An aspartate on the target, an S23 ribosomal protein from the Bacteroidota/Chlorobiota group, stood out in this site. It sat where a loop met a helix, and the starting nanobody's CDR3 held it through both a salt bridge and backbone hydrogen bonds. CDR3 also paired with the target's N-terminal strand, while CDR1 and CDR2 lay against its helices.

Target sequence: MSESKKIGNITFEDLEVYKLTLAFTIKIFDLLNEKQFEREFSFKDQLKRATLSISNNIAEGFERETDKEYIRFLYFSKGSAGEVRNILNILKETNYINEDKWLL

Starting nanobody: EVQLVESGGGVVQPGGSLRLSCAASGSISSLSIMAWYRQAPGKQRELVALIIGNFILISADSVKGRFTISRVNAKDTVYLQMNSLRPEDTALYYCYMLQRRGGDFREYWGQGTLVTVSS

A model of the two together, with the target as the first chain:
Amino acid sequence: MSESKKIGNITFEDLEVYKLTLAFTIKIFDLLNEKQFEREFSFKDQLKRATLSISNNIAEGFERETDKEYIRFLYFSKGSAGEVRNILNILKETNYINEDKWLL
Amino acid sequence: EVQLVESGGGVVQPGGSLRLSCAASGSISSLSIMAWYRQAPGKQRELVALIIGNFILISADSVKGRFTISRVNAKDTVYLQMNSLRPEDTALYYCYMLQRRGGDFREYWGQGTLVTVSS
Repeated sequence: MSESKKIGNITFEDLEVYKLTLAFTIKIFDLLNEKQFEREFSFKDQLKRATLSISNNIAEGFERETDKEYIRFLYFSKGSAGEVRNILNILKETNYINEDKWLL
Repeated sequence: EVQLVESGGGVVQPGGSLRLSCAASGSISSLSIMAWYRQAPGKQRELVALIIGNFILISADSVKGRFTISRVNAKDTVYLQMNSLRPEDTALYYCYMLQRRGGDFREYWGQGTLVTVSS
């Protein structure tokens, strides 16, 4: 049985997609505190910025008033997710990480 | 009005695989957020996997590497491929959709399909 419910008085913090990307962001920040990244300043900065952009774009899209603007910011978030995925692929291939749990 | 209908549940042995499908009817945006949730007896409903459009895919840590969400562009159908199933994956699995229409968010839930993993 399908339910239809208009969601009133919600914030972007209530969105499951936001919660998941926030949790993922926290895990990335924890990863980058490991000793193999201690002197990798430029790499850490790039990954942190790209990861933050995923959730930032979701939050900004939610705050936009039109459906068109909402959709545009979801596409920006897609671009940021691709950047993160590429960086994580490089980290895996260069043996900085060795598990698939870092995939978005 | 959108309706979500799940299918593909059943009984399977540990280590087995199942593929759940969720067919959505009605007017659906290609950028809708769709997800699978599950609820085991005596537990709270938890998110399993989420997809935005066909290009952002997120899986919960408990199922990463084993479950994969996907969406077919030519159909309003979302799949959950479940591999290496464990007894703790036993639950009622729900399809979920969040759609924005006219500036408002609307959420939709399916009725659920039962997955039982036992020897």

All structures and outcomes here came from computational prediction, not from experiments. Residues are numbered sequentially along each chain, not by an antibody scheme. Each design was made from the best so far, called the reference, and compared with it.

## Design 1: R100K

R100K replaced the CDR3 arginine that formed the salt bridge to target D67, rested against Y70 and hydrogen-bonded to the backbone of G61, R64 and E65. The model suggested that the edit left affinity lower than before. The variant could not be placed reliably. Lysine kept the charge but probably could not reproduce the spread of hydrogen bonds from arginine's flat guanidinium group.

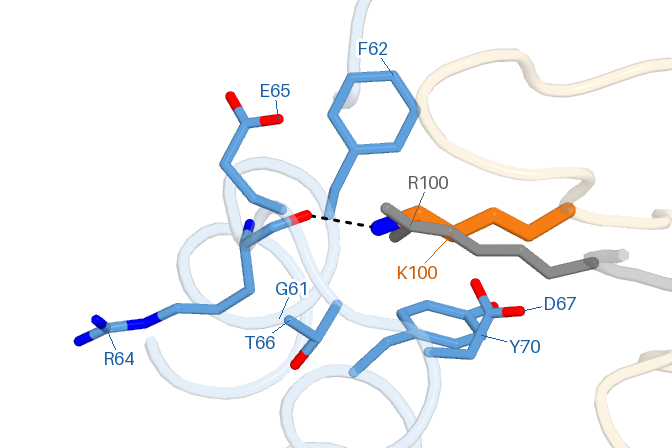
R100K near target G61, R64, E65, D67 and Y70, with the old side chain gray, the new one orange and target residues blue. Here and below, any dashes link polar atoms that lie close in one sampled model; only those that persist from model to model count as bonds in the text.

## Design 2: G103L

G103L added a side chain to a CDR3 glycine whose backbone hydrogen-bonded to target D67. In the prediction, this variant seemed to bind less strongly than the reference. No dependable binding geometry emerged; leucine may have crowded the loop or restricted its backbone.

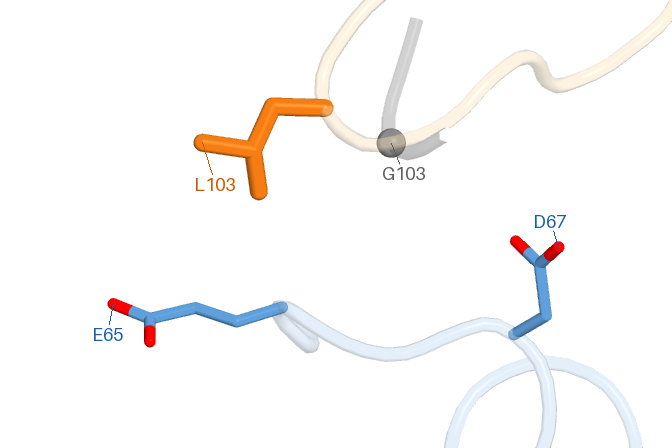
G103L beside target E65 and D67.

## Design 3: F55W

F55W enlarged a CDR2 ring that lay against target Y75 and K78. Predicted affinity after the edit was greatly improved, and this design became the reference. W55 contacted target I54, S77, K78 and A81, suggesting that the larger indole filled the space between helices more fully. Nearby, binder I56 lost its contacts with target S77 and K78, while binder L57 reached target L104.

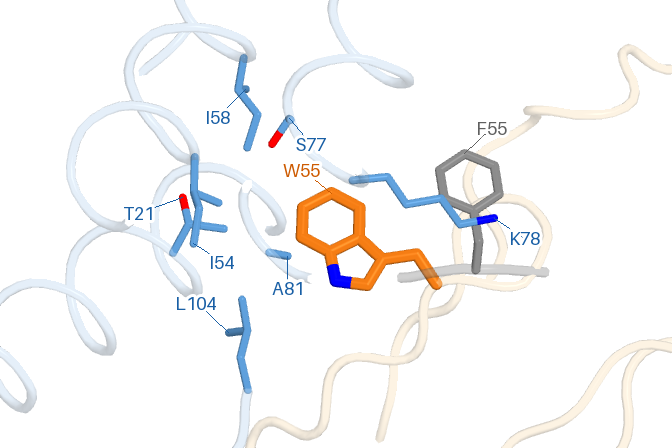
F55W among target I54, S77, K78 and A81.

## Design 4: S30R

S30R put a long, positive side chain in place of a CDR1 serine that only grazed target Y75. The modelled complex was likely tighter than with the reference, and the edit was carried forward. R30 had no consistent target partner, and binder Q111 lost a hydrogen bond to the backbone of target M1. The contacts did not explain the gain.

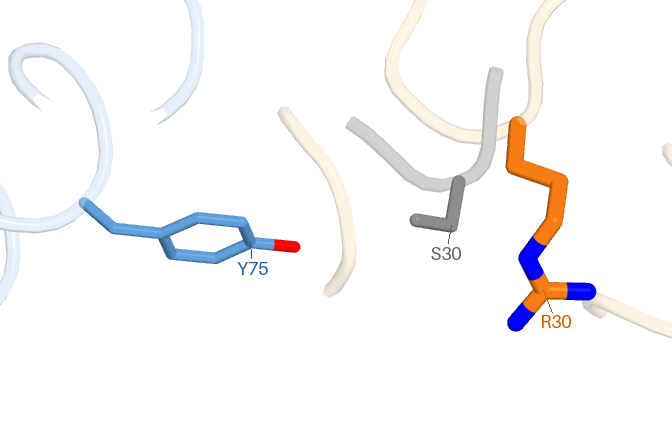
S30R shown with target Y75.

## Design 5: L31N

L31N swapped a CDR1 leucine, in contact with target I71 and Y75, for a small amide. With this edit, predicted binding went up, and the design became the reference. N31 still met I71 but no longer Y75. A polar residue may have suited a partly exposed position, though no new hydrogen bond appeared to account for the result.

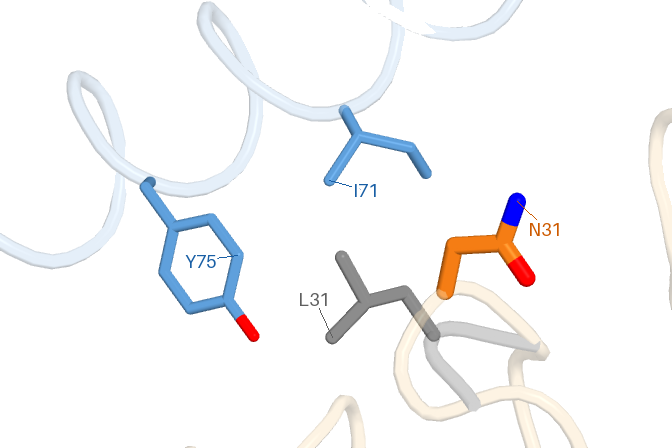
L31N with target I71 and Y75.

## Design 6: G53Q

G53Q gave a polar side chain to a CDR2 glycine that just brushed target Y75. Computed binding under the edit was impaired. Q53 lay against Y75 and hydrogen-bonded to it, but binder F105 lost contact with target I10. The added local contacts may have come at the cost of how CDR3 was seated.

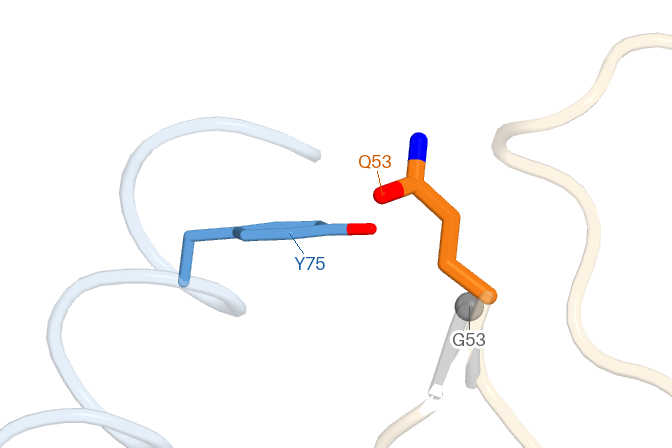
G53Q next to target Y75.

## Design 7: F105N

F105N removed a CDR3 ring nestled among target I7, I10, L15, F62 and Y70, at a position whose backbone also paired with that of I7. The model suggested that affinity ended up far lower than before. It found no convincing arrangement for the complex. Asparagine was presumably too small and polar to fill this hydrophobic pocket.

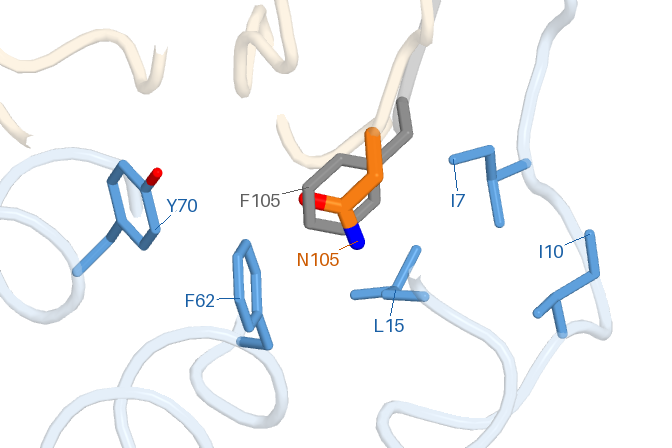
F105N amid target I7, I10, L15, F62 and Y70.

## Design 8: N54D

N54D placed a negative charge where a CDR2 asparagine hydrogen-bonded to target K78. The variant was predicted to bind about as strongly as the reference, and the edit was not kept. D54 formed a salt bridge with K78. The greater cost of taking water away from a charged group may have offset the added attraction.

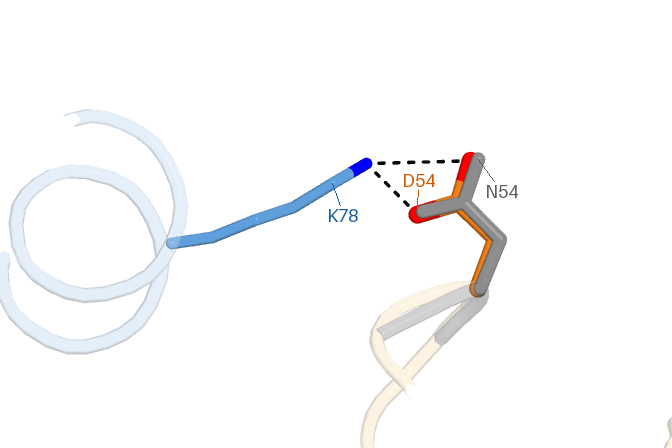
N54D beside target K78.

## Design 9: R106S

R106S shortened a CDR3 arginine that hydrogen-bonded to target S4 and lay along S4 and K6. Expected affinity after the edit was essentially unchanged, so the reference stood. S106 made only glancing contact with target K5 and K6, which implied that the arginine's contacts had contributed little on balance.

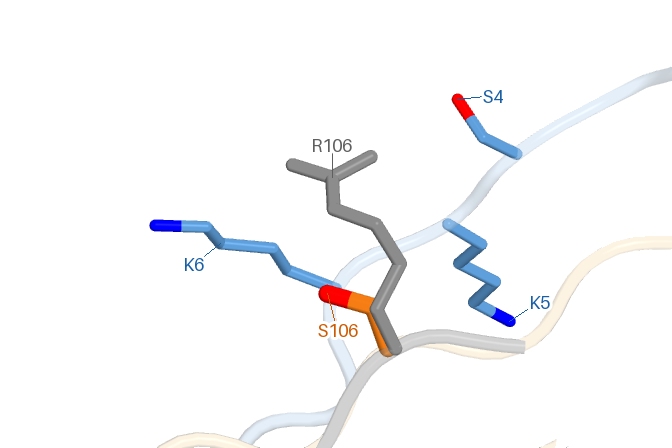
R106S along target S4, K5 and K6.

## Design 10: E107Q

E107Q neutralized a CDR3 glutamate that touched target I7 and paired backbone to backbone with K5. The modelled complex was likely no different in strength from the reference, which stayed in place. Q107 retained both interactions, and neither appeared to need a negative charge.

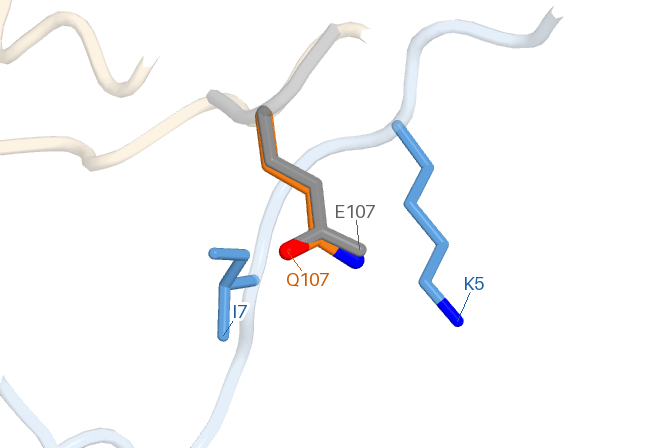
E107Q with target K5 and I7.

## Design 11: W55F

W55F restored the original CDR2 phenylalanine where tryptophan by then contacted target V17, I54, S77, K78 and A81. With this edit, predicted binding went down sharply. F55 settled against target L74, Y75 and K78. Binder N54 lost its hydrogen bond to K78, and binder L47 and L57 parted from target E16 and L20, respectively. Together with design 3, this suggested that the indole both reached farther between the helices and helped position its neighbours.

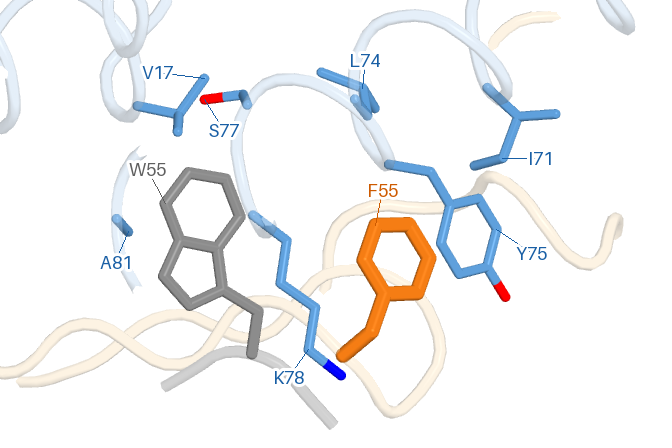
W55F among target V17, L74, Y75, S77, K78 and A81.

## Design 12: L57Y

L57Y introduced an aromatic ring where a CDR2 leucine rested on target L20 and L104. Computed binding under the edit was severely impaired. Y57 scarcely reached L104, binder W55 lost target V17 and I54, and binder N54 lost its bond to target K78. New packing by binder I33, I58 and R100 did not compensate. Tyrosine probably fitted the leucine's space poorly and disturbed the seating of W55.

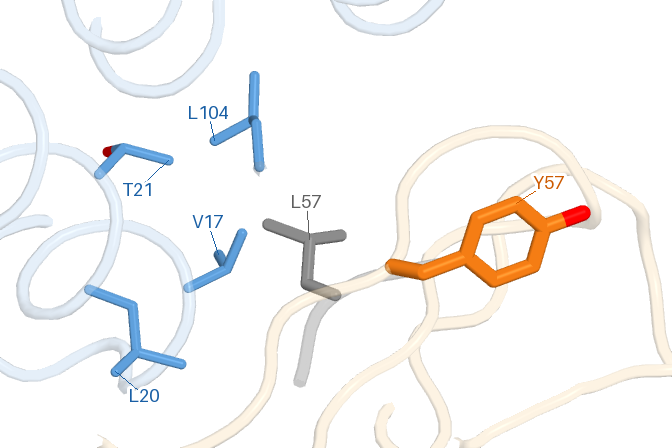
L57Y near target V17, L20, T21 and L104.

## Design 13: I52K

I52K put a positive charge in place of a CDR2 isoleucine that leaned on target V17. The model suggested that this left affinity much lower than before. The variant's position on the target was uncertain. A likely cause was the cost of burying lysine's charge against a nonpolar patch.

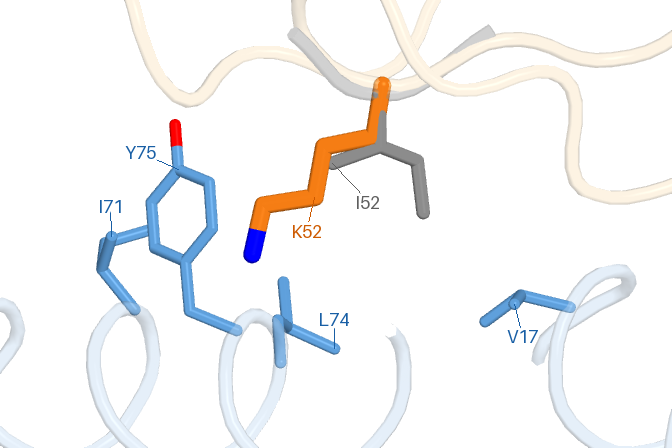
I52K, with the variant laid onto the reference's pose, near target V17, I71, L74 and Y75.

## Design 14: G103P

G103P substituted proline for the CDR3 glycine whose backbone bonded to target D67. As modelled, the variant seemed to bind more weakly than the reference. P103 and binder R100 packed against target E65, but the backbone bond was gone, and R100 lost its D67 salt bridge and its hydrogen bond to the backbone of target R64. Binder L50 also left target V17. Proline has no amide hydrogen to donate, but since leucine also did worse, glycine's small size or flexibility probably mattered too.

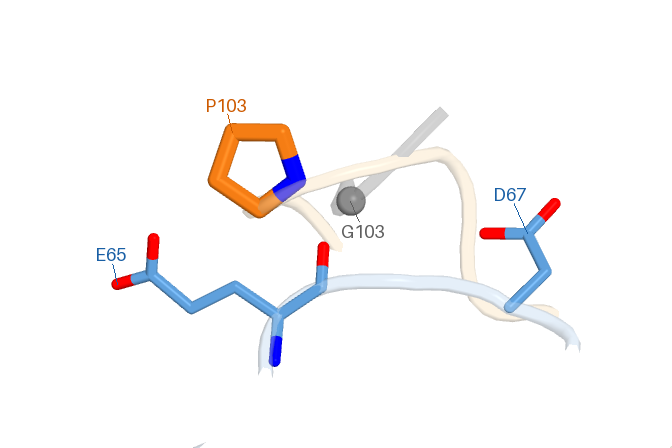
G103P beside target E65 and D67.

## Design 15: R100I

R100I put a branched hydrocarbon in place of the CDR3 arginine, which in this reference bonded to the backbone of target F62 and R64, paired with D67 and lay against Y70. Predicted affinity after the edit was greatly reduced. The model could not settle on a bound orientation. Isoleucine offered neither charge nor side-chain hydrogen bonds, and the earlier lysine result suggested that charge alone would not have sufficed.

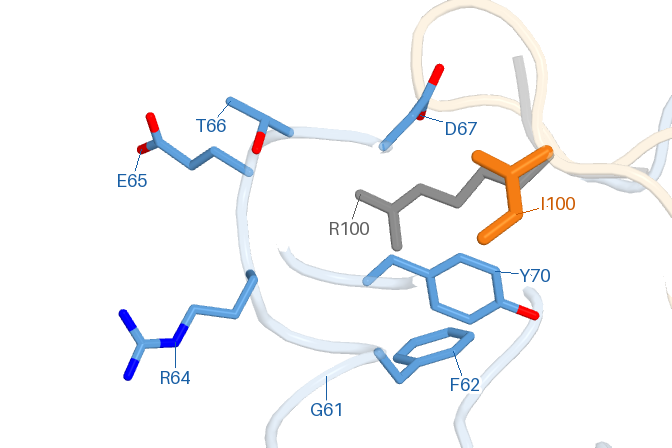
R100I, with the variant overlaid on the reference's pose, near target F62, R64, D67 and Y70.

## Design 16: L98W

L98W enlarged a CDR3 leucine that made only faint contact with target I7 and L15. The modelled complex was likely looser than with the reference. W98 reached target I10 and L15, but binder R106 lost its hydrogen bond to target S4, and binder W109 its backbone pairing with target E3. The extra bulk may have nudged CDR3 out of position.

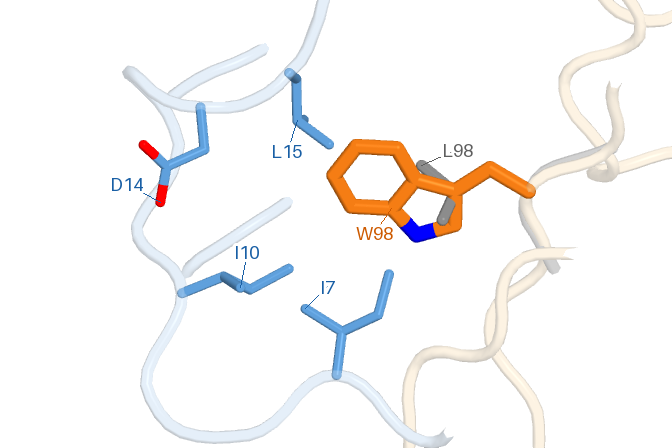
L98W near target I7, I10, D14 and L15.

## Design 17: R106Y

R106Y exchanged the CDR3 arginine lying along target S4 and K6 for tyrosine. Predicted binding under the edit was preserved, and the reference was retained. Y106 packed against both residues without the hydrogen bond to S4, and binder W109 lost its backbone bond to target E3. As with serine, the side chain's identity seemed to matter little here.

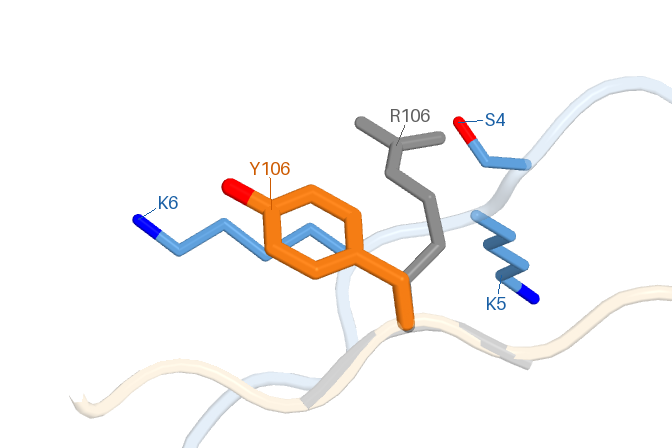
R106Y along target S4, K5 and K6.

## The final design and what the target favored

The best design overall was design 5, carrying F55W, S30R and L31N. It was predicted to bind far better than the starting nanobody, although confidence in its modelled interface was only moderate.

Final nanobody: EVQLVESGGGVVQPGGSLRLSCAASGSISRNSIMAWYRQAPGKQRELVALIIGNWILISADSVKGRFTISRVNAKDTVYLQMNSLRPEDTALYYCYMLQRRGGDFREYWGQGTLVTVSS

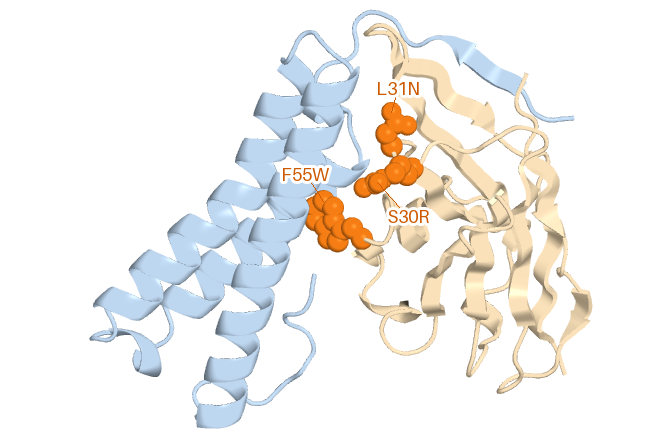
The whole final complex, with the target pale blue, the binder pale orange and the side chains changed by S30R, L31N and F55W as orange spheres.

The predictions favored a binder anchored through both CDR3 and CDR2. In CDR3, that meant arginine at 100 to engage target D67 and the adjoining loop backbone, glycine at 103 to approach D67, and a hydrophobic ring at 105 for the pocket lined by target I7, I10, L15, F62 and Y70. In CDR2, it meant tryptophan at 55 between the target's helices, supported by aliphatic side chains: isoleucine at 52 against target V17, and leucine at 57 against target L20 and L104. Arginine at 30 and asparagine at 31 were also preferred, for less clear reasons.

Binder positions 54, 106 and 107 tolerated the edits tried, without predicted gain. The predictions argued against replacing R100 or G103, shrinking W55, putting polar or charged groups at 52 or 105, and adding bulk at 53, 57 or 98, where new contacts came at the expense of existing ones.